# Mutating a minibinder against a bacterial PqqD family protein

The target is a bacterial PqqD family protein: MDEKYFSRKACWHTMEGQLVVHDSFSEHAPRMITMEPWYAVVFMSADGEHTVGDFVIQMAAQYEAGEPAGLREQIHEIMGTLIEEGILRLHEEPEPLPTYFAEEYFEQDAEIRNQQMQADGLID

The starting binder is: MKIYDFGLKGKESKLRVEVEYNSPHSLTVRIYEGDEEYVFDLEDASELEVEFVANFAYLLEYLLR

A model of the two together, with the target as the first chain:
């Protein structure tokens, strides 16, 4: 998975520092999801323009003693969980996020967002 | 990870949502889909949790299919 790019595939907002994910398109939708800080860091880092390996290297660089044992495995497990829940995906090439996944939900214009989602085939 | 599942099955029609604040720590969400009613009760929650559940509940009216 390290050579693949990763993207979030859900809208989101924050409220007083709490990340709130809108699961609108998974097979389990509709749900609202909140998550522990490490999961939230992964979800918010999922911009489609970095590989999983790049992210692991970036996180490892935060440790003075070098990469902690099991860091890569922990990141892979978190990503696997988010993929299983349907709010993150892997892909072969860099892909910028569409605006409706990139920006905070309540800062978006609802009509423009819905038109973009419709054009992309997410809604009818 | 904490998941708030409103119990909806796949949607074919527009939803109508009513939110009732029982207290600063309790919320009831009622969701109507045609003749079906779904009830979600949030109890013993922080004021922040009540706020973001209510915000998302109202978004359900904008979900299509």
């Amino acid at each position: 998975m390290d050579e693949k790019y990763f993207s979030r595939k859900a809208c989101w907002h924050t409220m007083e520092g709490q990340l709130v994910v809108h699961d609108s398109f998974s097979e389990h939708a509709p749900r609202m999801i909140t998550m522990e800080p490490w999961y939230a860091v992964v979800f918010m880092s999922a911009d489609g323009e970095h590989t999983v390996g790049d992210f692991v290297i970036q996180m490892a660089a935060q440790y003075e003693a070098g990469e902690p044992a099991g860091l890569r495995e922990q990141i892979h497990e978190i990503m696997g969980t988010l993929i299983e829940e349907g709010i993150l995906r892997l892909h072969e090439e860099p892909e910028p996020l569409p605006t409706y996944f990139a920006e905070e939900y309540f800062e978006q214009d609802a009509e423009i967002r819905n038109q973009q989602m419709q054009a992309d085939g997410l809604i009818d | 990870m904490k998941i708030y599942d409103f119990g909806l099955k796949g949607k074919e029609s527009k939803l109508r949502v009513e939110v009732e604040y029982n207290s600063p720590h309790s919320l009831t969400v009622r969701i109507y889909e045609g003749d079906e009613e779904y009830v979600f009760d949030l109890e013993d929650a922080s004021e922040l949790e009540v706020e973001f559940v209510a915000n998302f509940a109202y978004l359900l009216e904008y979900l299509l299919r």

All structures and binding effects here, however plausible, are computed rather than measured.

Trial 1. The starting binder, our first reference, receives K to E at position 2 and R to K at position 65. K2 pairs its backbone with target T34, while R65 grazes target D124. Versus the reference, this variant is predicted to be the weaker binder. It has no reliable placement on the target, so contacts cannot explain why.

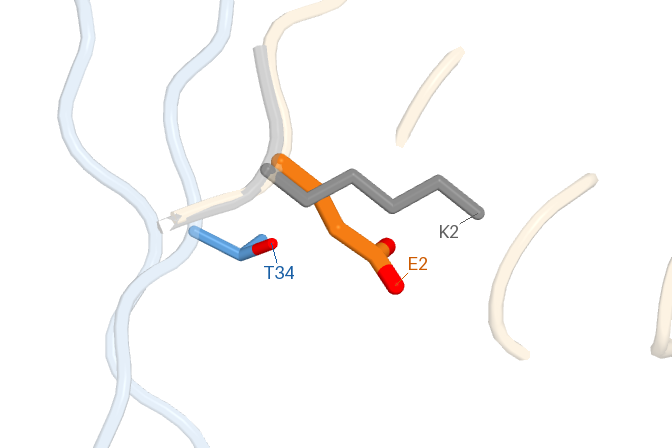
K to E at position 2 beside target T34, with the old side chain gray, the new one orange and target residues blue. Here and below, any dashes link polar atoms that lie close in one sampled model; some don't hold up in repeat predictions, and the text doesn't count them.

Trial 2. The mutations are I to L at position 3, which rests on target R31, and L to F at position 60, which rests on target P30. The predicted consequence is weakened binding. The binding geometry becomes uncertain; either new shape may fit poorly.

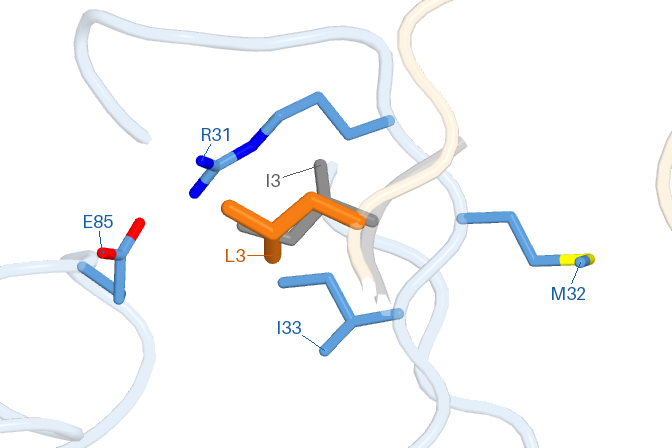
I to L at position 3, with target R31, M32, I33 and E85.

Trial 3. The binder's helix receives E to V at position 51 and L to F at position 59. E51 touches target M15 near target E16, and L59 meets target Y105 and F106. In this variant, predicted recognition of the target is far better, and it becomes the reference. V51 keeps the M15 contact, F59 lies against target C11, H22 and Y105, and binder Y62 and L63 gain contacts with target N114 and M117, respectively. Relief of repulsion between the glutamates and new aromatic packing may both contribute.

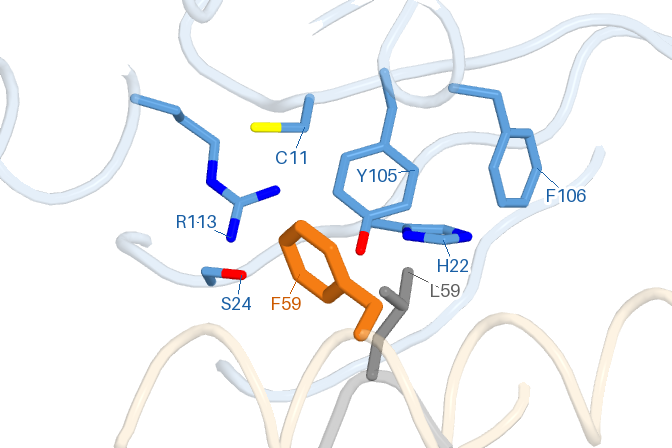
L to F at position 59, with target C11, H22, Y105 and F106.

Trial 4. L to V at position 60 shortens the helix side chain touching target P30. Put simply, this binder is expected to stick far less tightly than the reference. No dependable bound arrangement emerges. Together with trial 2, this suggests that leucine's reach and shape suit the proline ring.

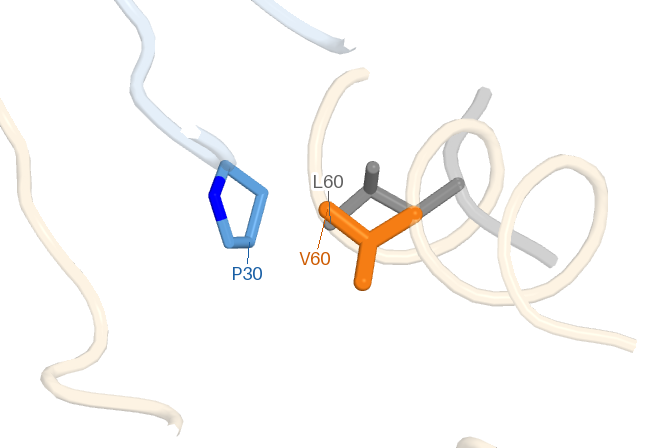
L to V at position 60, beside target P30.

Trial 5. K to N at position 2 alters the strand residue whose backbone pairs with target T34. Predicted affinity is essentially unaltered, and the reference stays. N2 keeps the pairing and adds a hydrogen bond to T34, while binder R65 forms a salt bridge with target E111. Lysine's charge appears dispensable here.

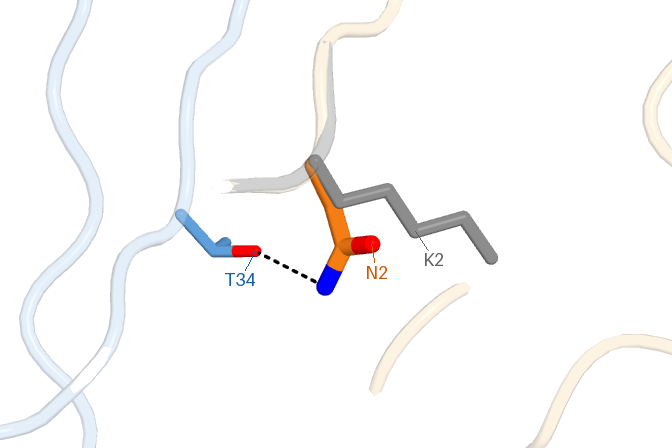
K to N at position 2, beside target T34.

Trial 6. K to F at position 2 accompanies L to Y at position 63. K2 pairs with target T34, and L63 sits against target M117 and I123. Versus the reference, this variant is predicted to be much the weaker binder. It cannot be placed with confidence. Tyrosine might crowd the hydrophobic patch, but neither mutation is tested alone.

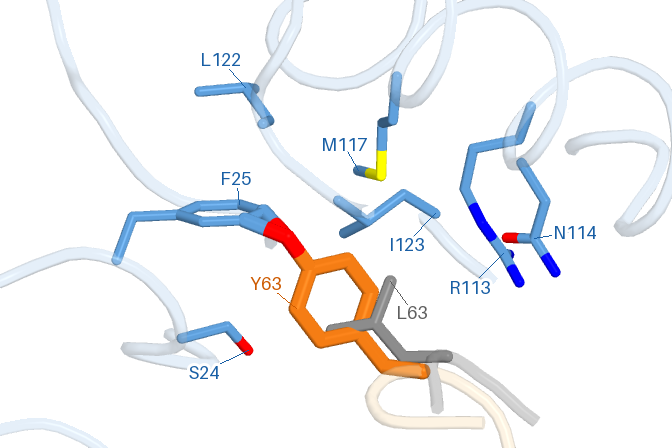
L to Y at position 63, with target F25, M117 and I123.

Trial 7. Y to D at position 62 changes a helix residue that makes a backbone hydrogen bond to target N114. The computed consequence is strengthened binding, so D62 joins the reference. That bond persists, although binder I3 loses contact with target I33. A small polar side chain may suit the surroundings of target R113 better than a bulky ring.

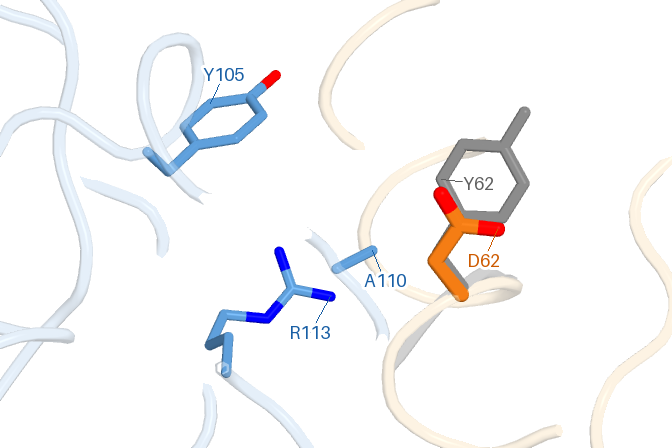
Y to D at position 62, with target Y105, A110 and R113.

Trial 8. D to N at position 62 removes the charge from the same residue, still bonded through its backbone to target N114. Modelled recognition of the target is intact, and the reference keeps D62. N62 retains the backbone bond and hydrogen-bonds to target R113, suggesting that the previous gain does not require a negative charge.

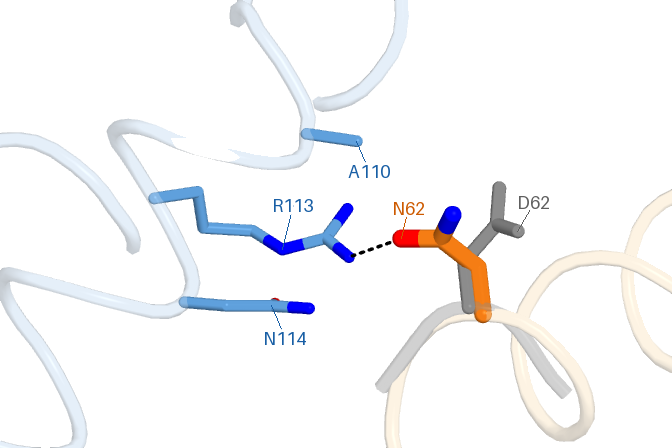
D to N at position 62, with target A110, R113 and N114.

Trial 9. K to G at position 2 removes the side chain from the residue paired with target T34. Put simply, the binder is predicted to hold on far less tightly than the reference. The pairing survives, but binder L63 loses target M117. Since asparagine is tolerated here, the likely cost is glycine's flexibility, which tends to destabilize strands.

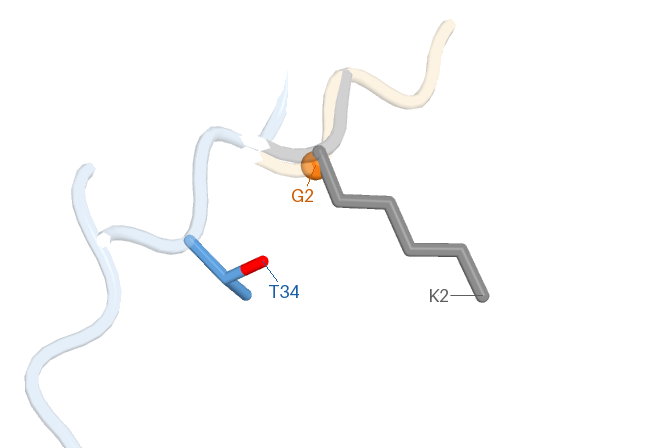
K to G at position 2, beside target T34.

Trial 10. V to I at position 29 comes with N to E at position 55. V29, in the third strand, has no lasting target contact; N55, in the helix, touches target F106. Predicted affinity is compromised relative to the reference. I29 stays uninvolved, E55 still meets F106, and binder D62 gains a salt bridge with target R113. A charge beside the aromatic ring may be costly, or isoleucine may disturb the binder's fold.

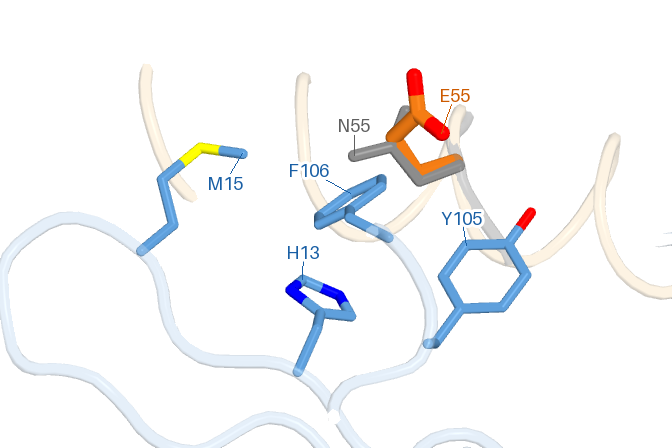
N to E at position 55, with target H13, M15, Y105 and F106.

Trial 11. V to R at position 53 replaces a helix residue lying against target M32. Versus the reference, this variant is expected to be the weaker binder. R53 finds no stable partner and the binder shifts: its F6 engages target P30 and R31, while its L8, L48 and V51 lose target P30, E16 and M15, respectively. A long, charged side chain probably cannot reproduce valine's compact hydrophobic contact.

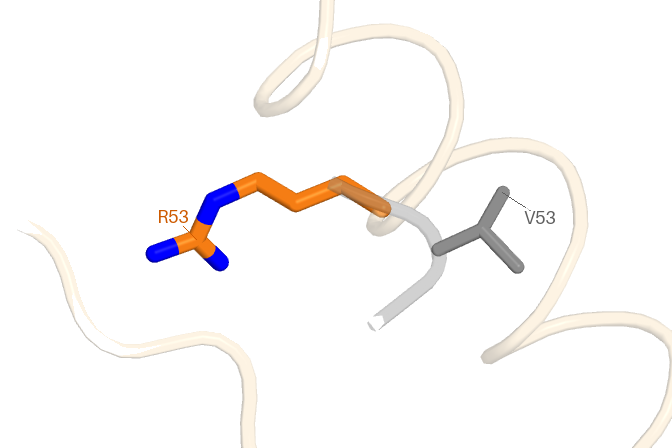
V to R at position 53, with the old binder superimposed on the new pose.

Trial 12. The mutations are I to A at position 3 and F to M at position 56. I3 touches target R31, and F56 nestles among target H22, P30, R31 and M32. The predicted consequence is greatly weakened binding. No trustworthy complex results. Both mutations remove hydrophobic bulk around the same target strand, a plausible cause, though their shares are unknown.

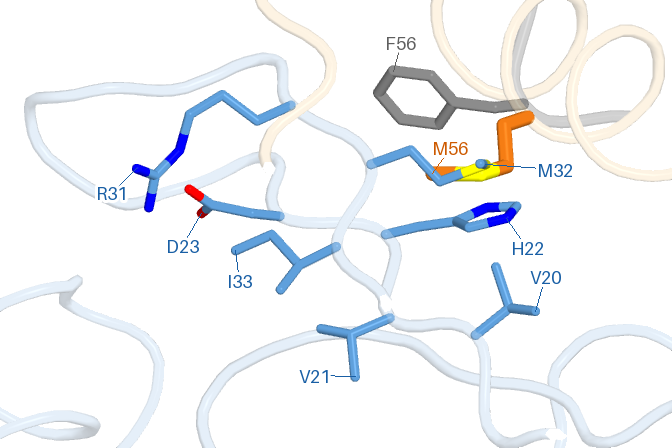
F to M at position 56, overlaid on the reference pose, with target H22, R31 and M32.

Trial 13. N to Q at position 55 joins L to V at position 63. N55 contacts target F106, and L63 contacts target M117 and I123. In this variant, computed recognition is poorer than in the reference. Q55 keeps F106, but V63 only brushes the target. Binder F59 loses its contact with target R113, while binder D62 gains a salt bridge to it. Looser packing near the helix end may be responsible.

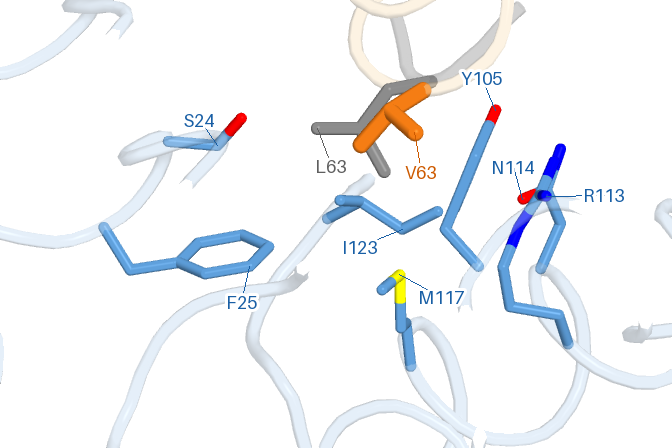
L to V at position 63, with target F25, Y105, M117 and I123.

Trial 14. R to H at position 65 changes the binder's terminal residue, which only skims target E111. Put simply, the binder is expected to stick about as before, and the reference stays. H65 makes no persistent contact, and binder F59 loses target R113. This chain end seems to contribute little.

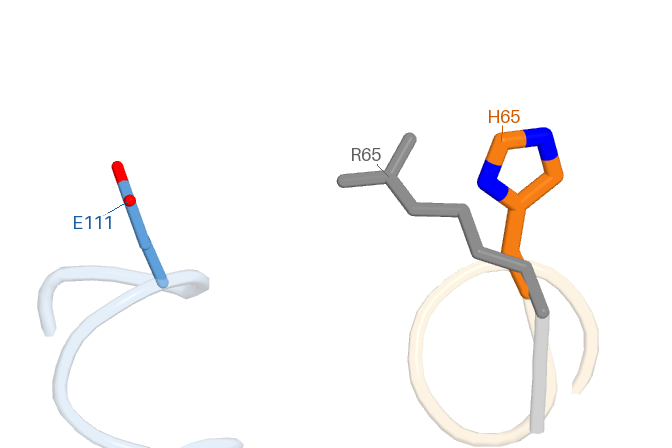
R to H at position 65, beside target E111.

Trial 15. M to W at position 1 accompanies K to L at position 2. M1 lies among target I33, M35, Y39 and E85, with a backbone bond to target E36; K2 pairs with target T34. Predicted affinity is severely compromised against the reference. Yet those contacts persist, and W1 also reaches target T81 and L82 and adds a hydrogen bond to E36. The contacts do not explain the loss, a reminder that touching more residues need not help.

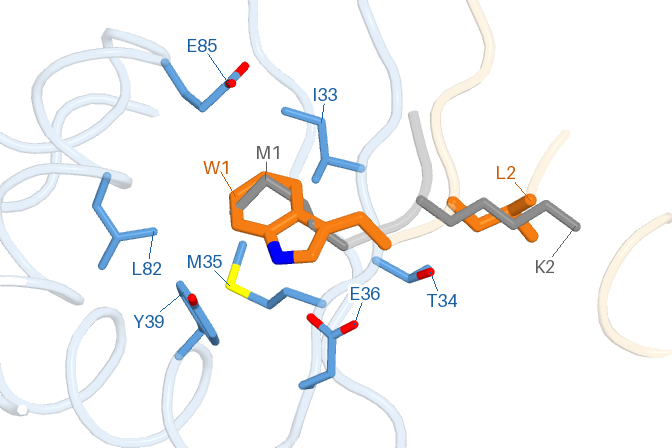
M to W at position 1 and K to L at position 2, with target I33, T34, M35, E36 and Y39.

Trial 16. The mutations are Y to F at position 4 and V to L at position 51. Y4 meets target M32 through both backbone pairing and packing, and V51 touches target M15. Versus the reference, this variant is modelled as the weaker binder. Both new residues keep those contacts, but binder L48 loses M15. The larger L51 may displace its neighbor, although the missing tyrosine hydroxyl could also matter.

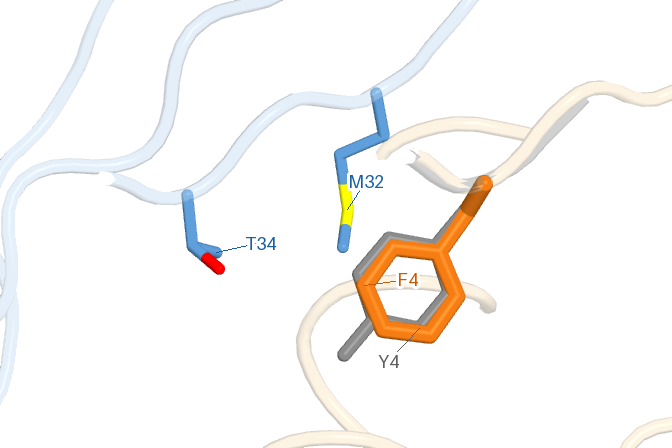
Y to F at position 4, with target M32 and T34.

Trial 17. L to F at position 8 comes with F to Q at position 52. L8, in a loop, touches target P30; F52, in the helix, covers target H13, M15, Q18, V20 and M32. The predicted consequence is strengthened binding, and both mutations enter the reference. F8 stays on P30, while Q52 hydrogen-bonds to Q18 and keeps V20 and M32. Aromatic rings pack well on proline, and glutamine suits a partly polar site, so either could help.

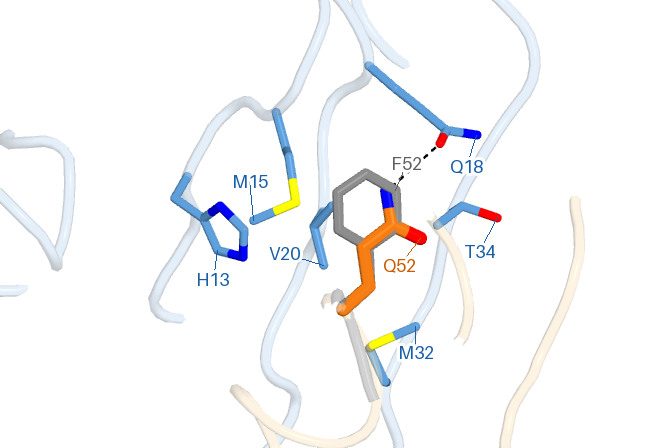
F to Q at position 52, with target H13, M15, Q18, V20 and M32.

Trial 18. G to I at position 10 adds a side chain to a loop residue with no regular target contact. In this variant, predicted recognition is better, making it the reference. I10 now rests on target P30, probably extending the hydrophobic cover around that ring.

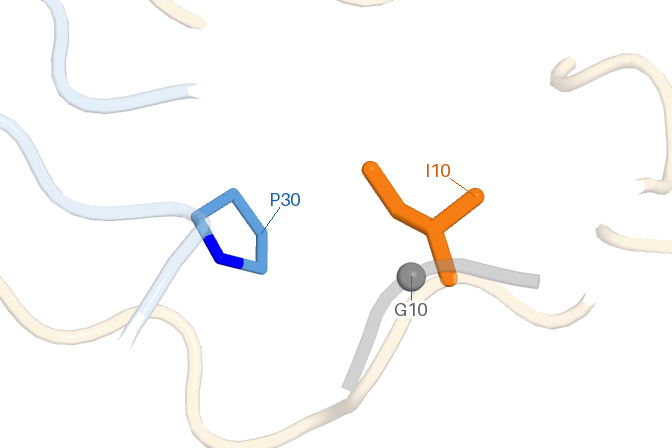
G to I at position 10, beside target P30.

Trial 19. L to V at position 63 is combined with L to F at position 64. L63 contacts target F25, M117 and I123, whereas L64 has no consistent partner. Put simply, the binder is predicted to stick more tightly, and both mutations are kept. V63 makes only glancing contact, but F64 settles against target S24, F25 and I123. Binder F59 also reaches S24, and binder S13 and D62 hydrogen-bond to target D124 and Y105, respectively. Given trial 13, valine may be useful mainly when a larger neighbor takes over the patch.

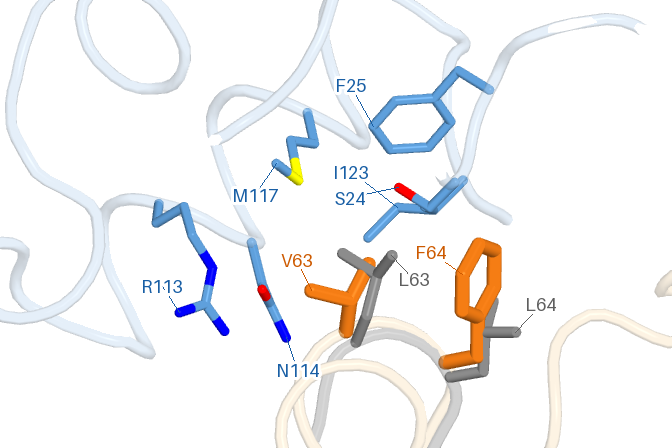
L to V at position 63 and L to F at position 64, with target S24, F25, M117 and I123.

The trial 19 variant is the best overall, with a confidently modelled interface and far better predicted binding than the start: MKIYDFGFKIKESKLRVEVEYNSPHSLTVRIYEGDEEYVFDLEDASELEVVQVANFAYFLEDVFR

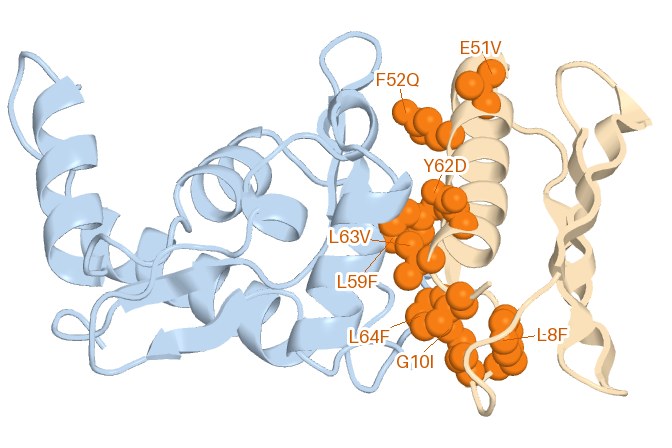
The final complex, with the target pale blue, the binder pale orange and side chains that differ from the start as orange spheres.

Against this target, the predictions favor a strand and a helix working together. Binder positions 2, 4 and 6 pair their backbones with target T34, M32 and P30, supported by packing from binder M1 and I3. Hydrophobic side chains at binder positions 8, 10 and 60 surround target P30. Along the helix, the favored design has compact valines at 51 and 53, glutamine at 52, phenylalanines at 56 and 59, and a small polar residue at 62, followed by valine at 63 paired with phenylalanine at 64.

The predictions argue against glycine at binder position 2, arginine at 53 and valine at 60. Paired mutations suggest, less firmly, avoiding negative charge at 51 or 55, extra bulk at 1 or 63, and smaller side chains at 3 or 56.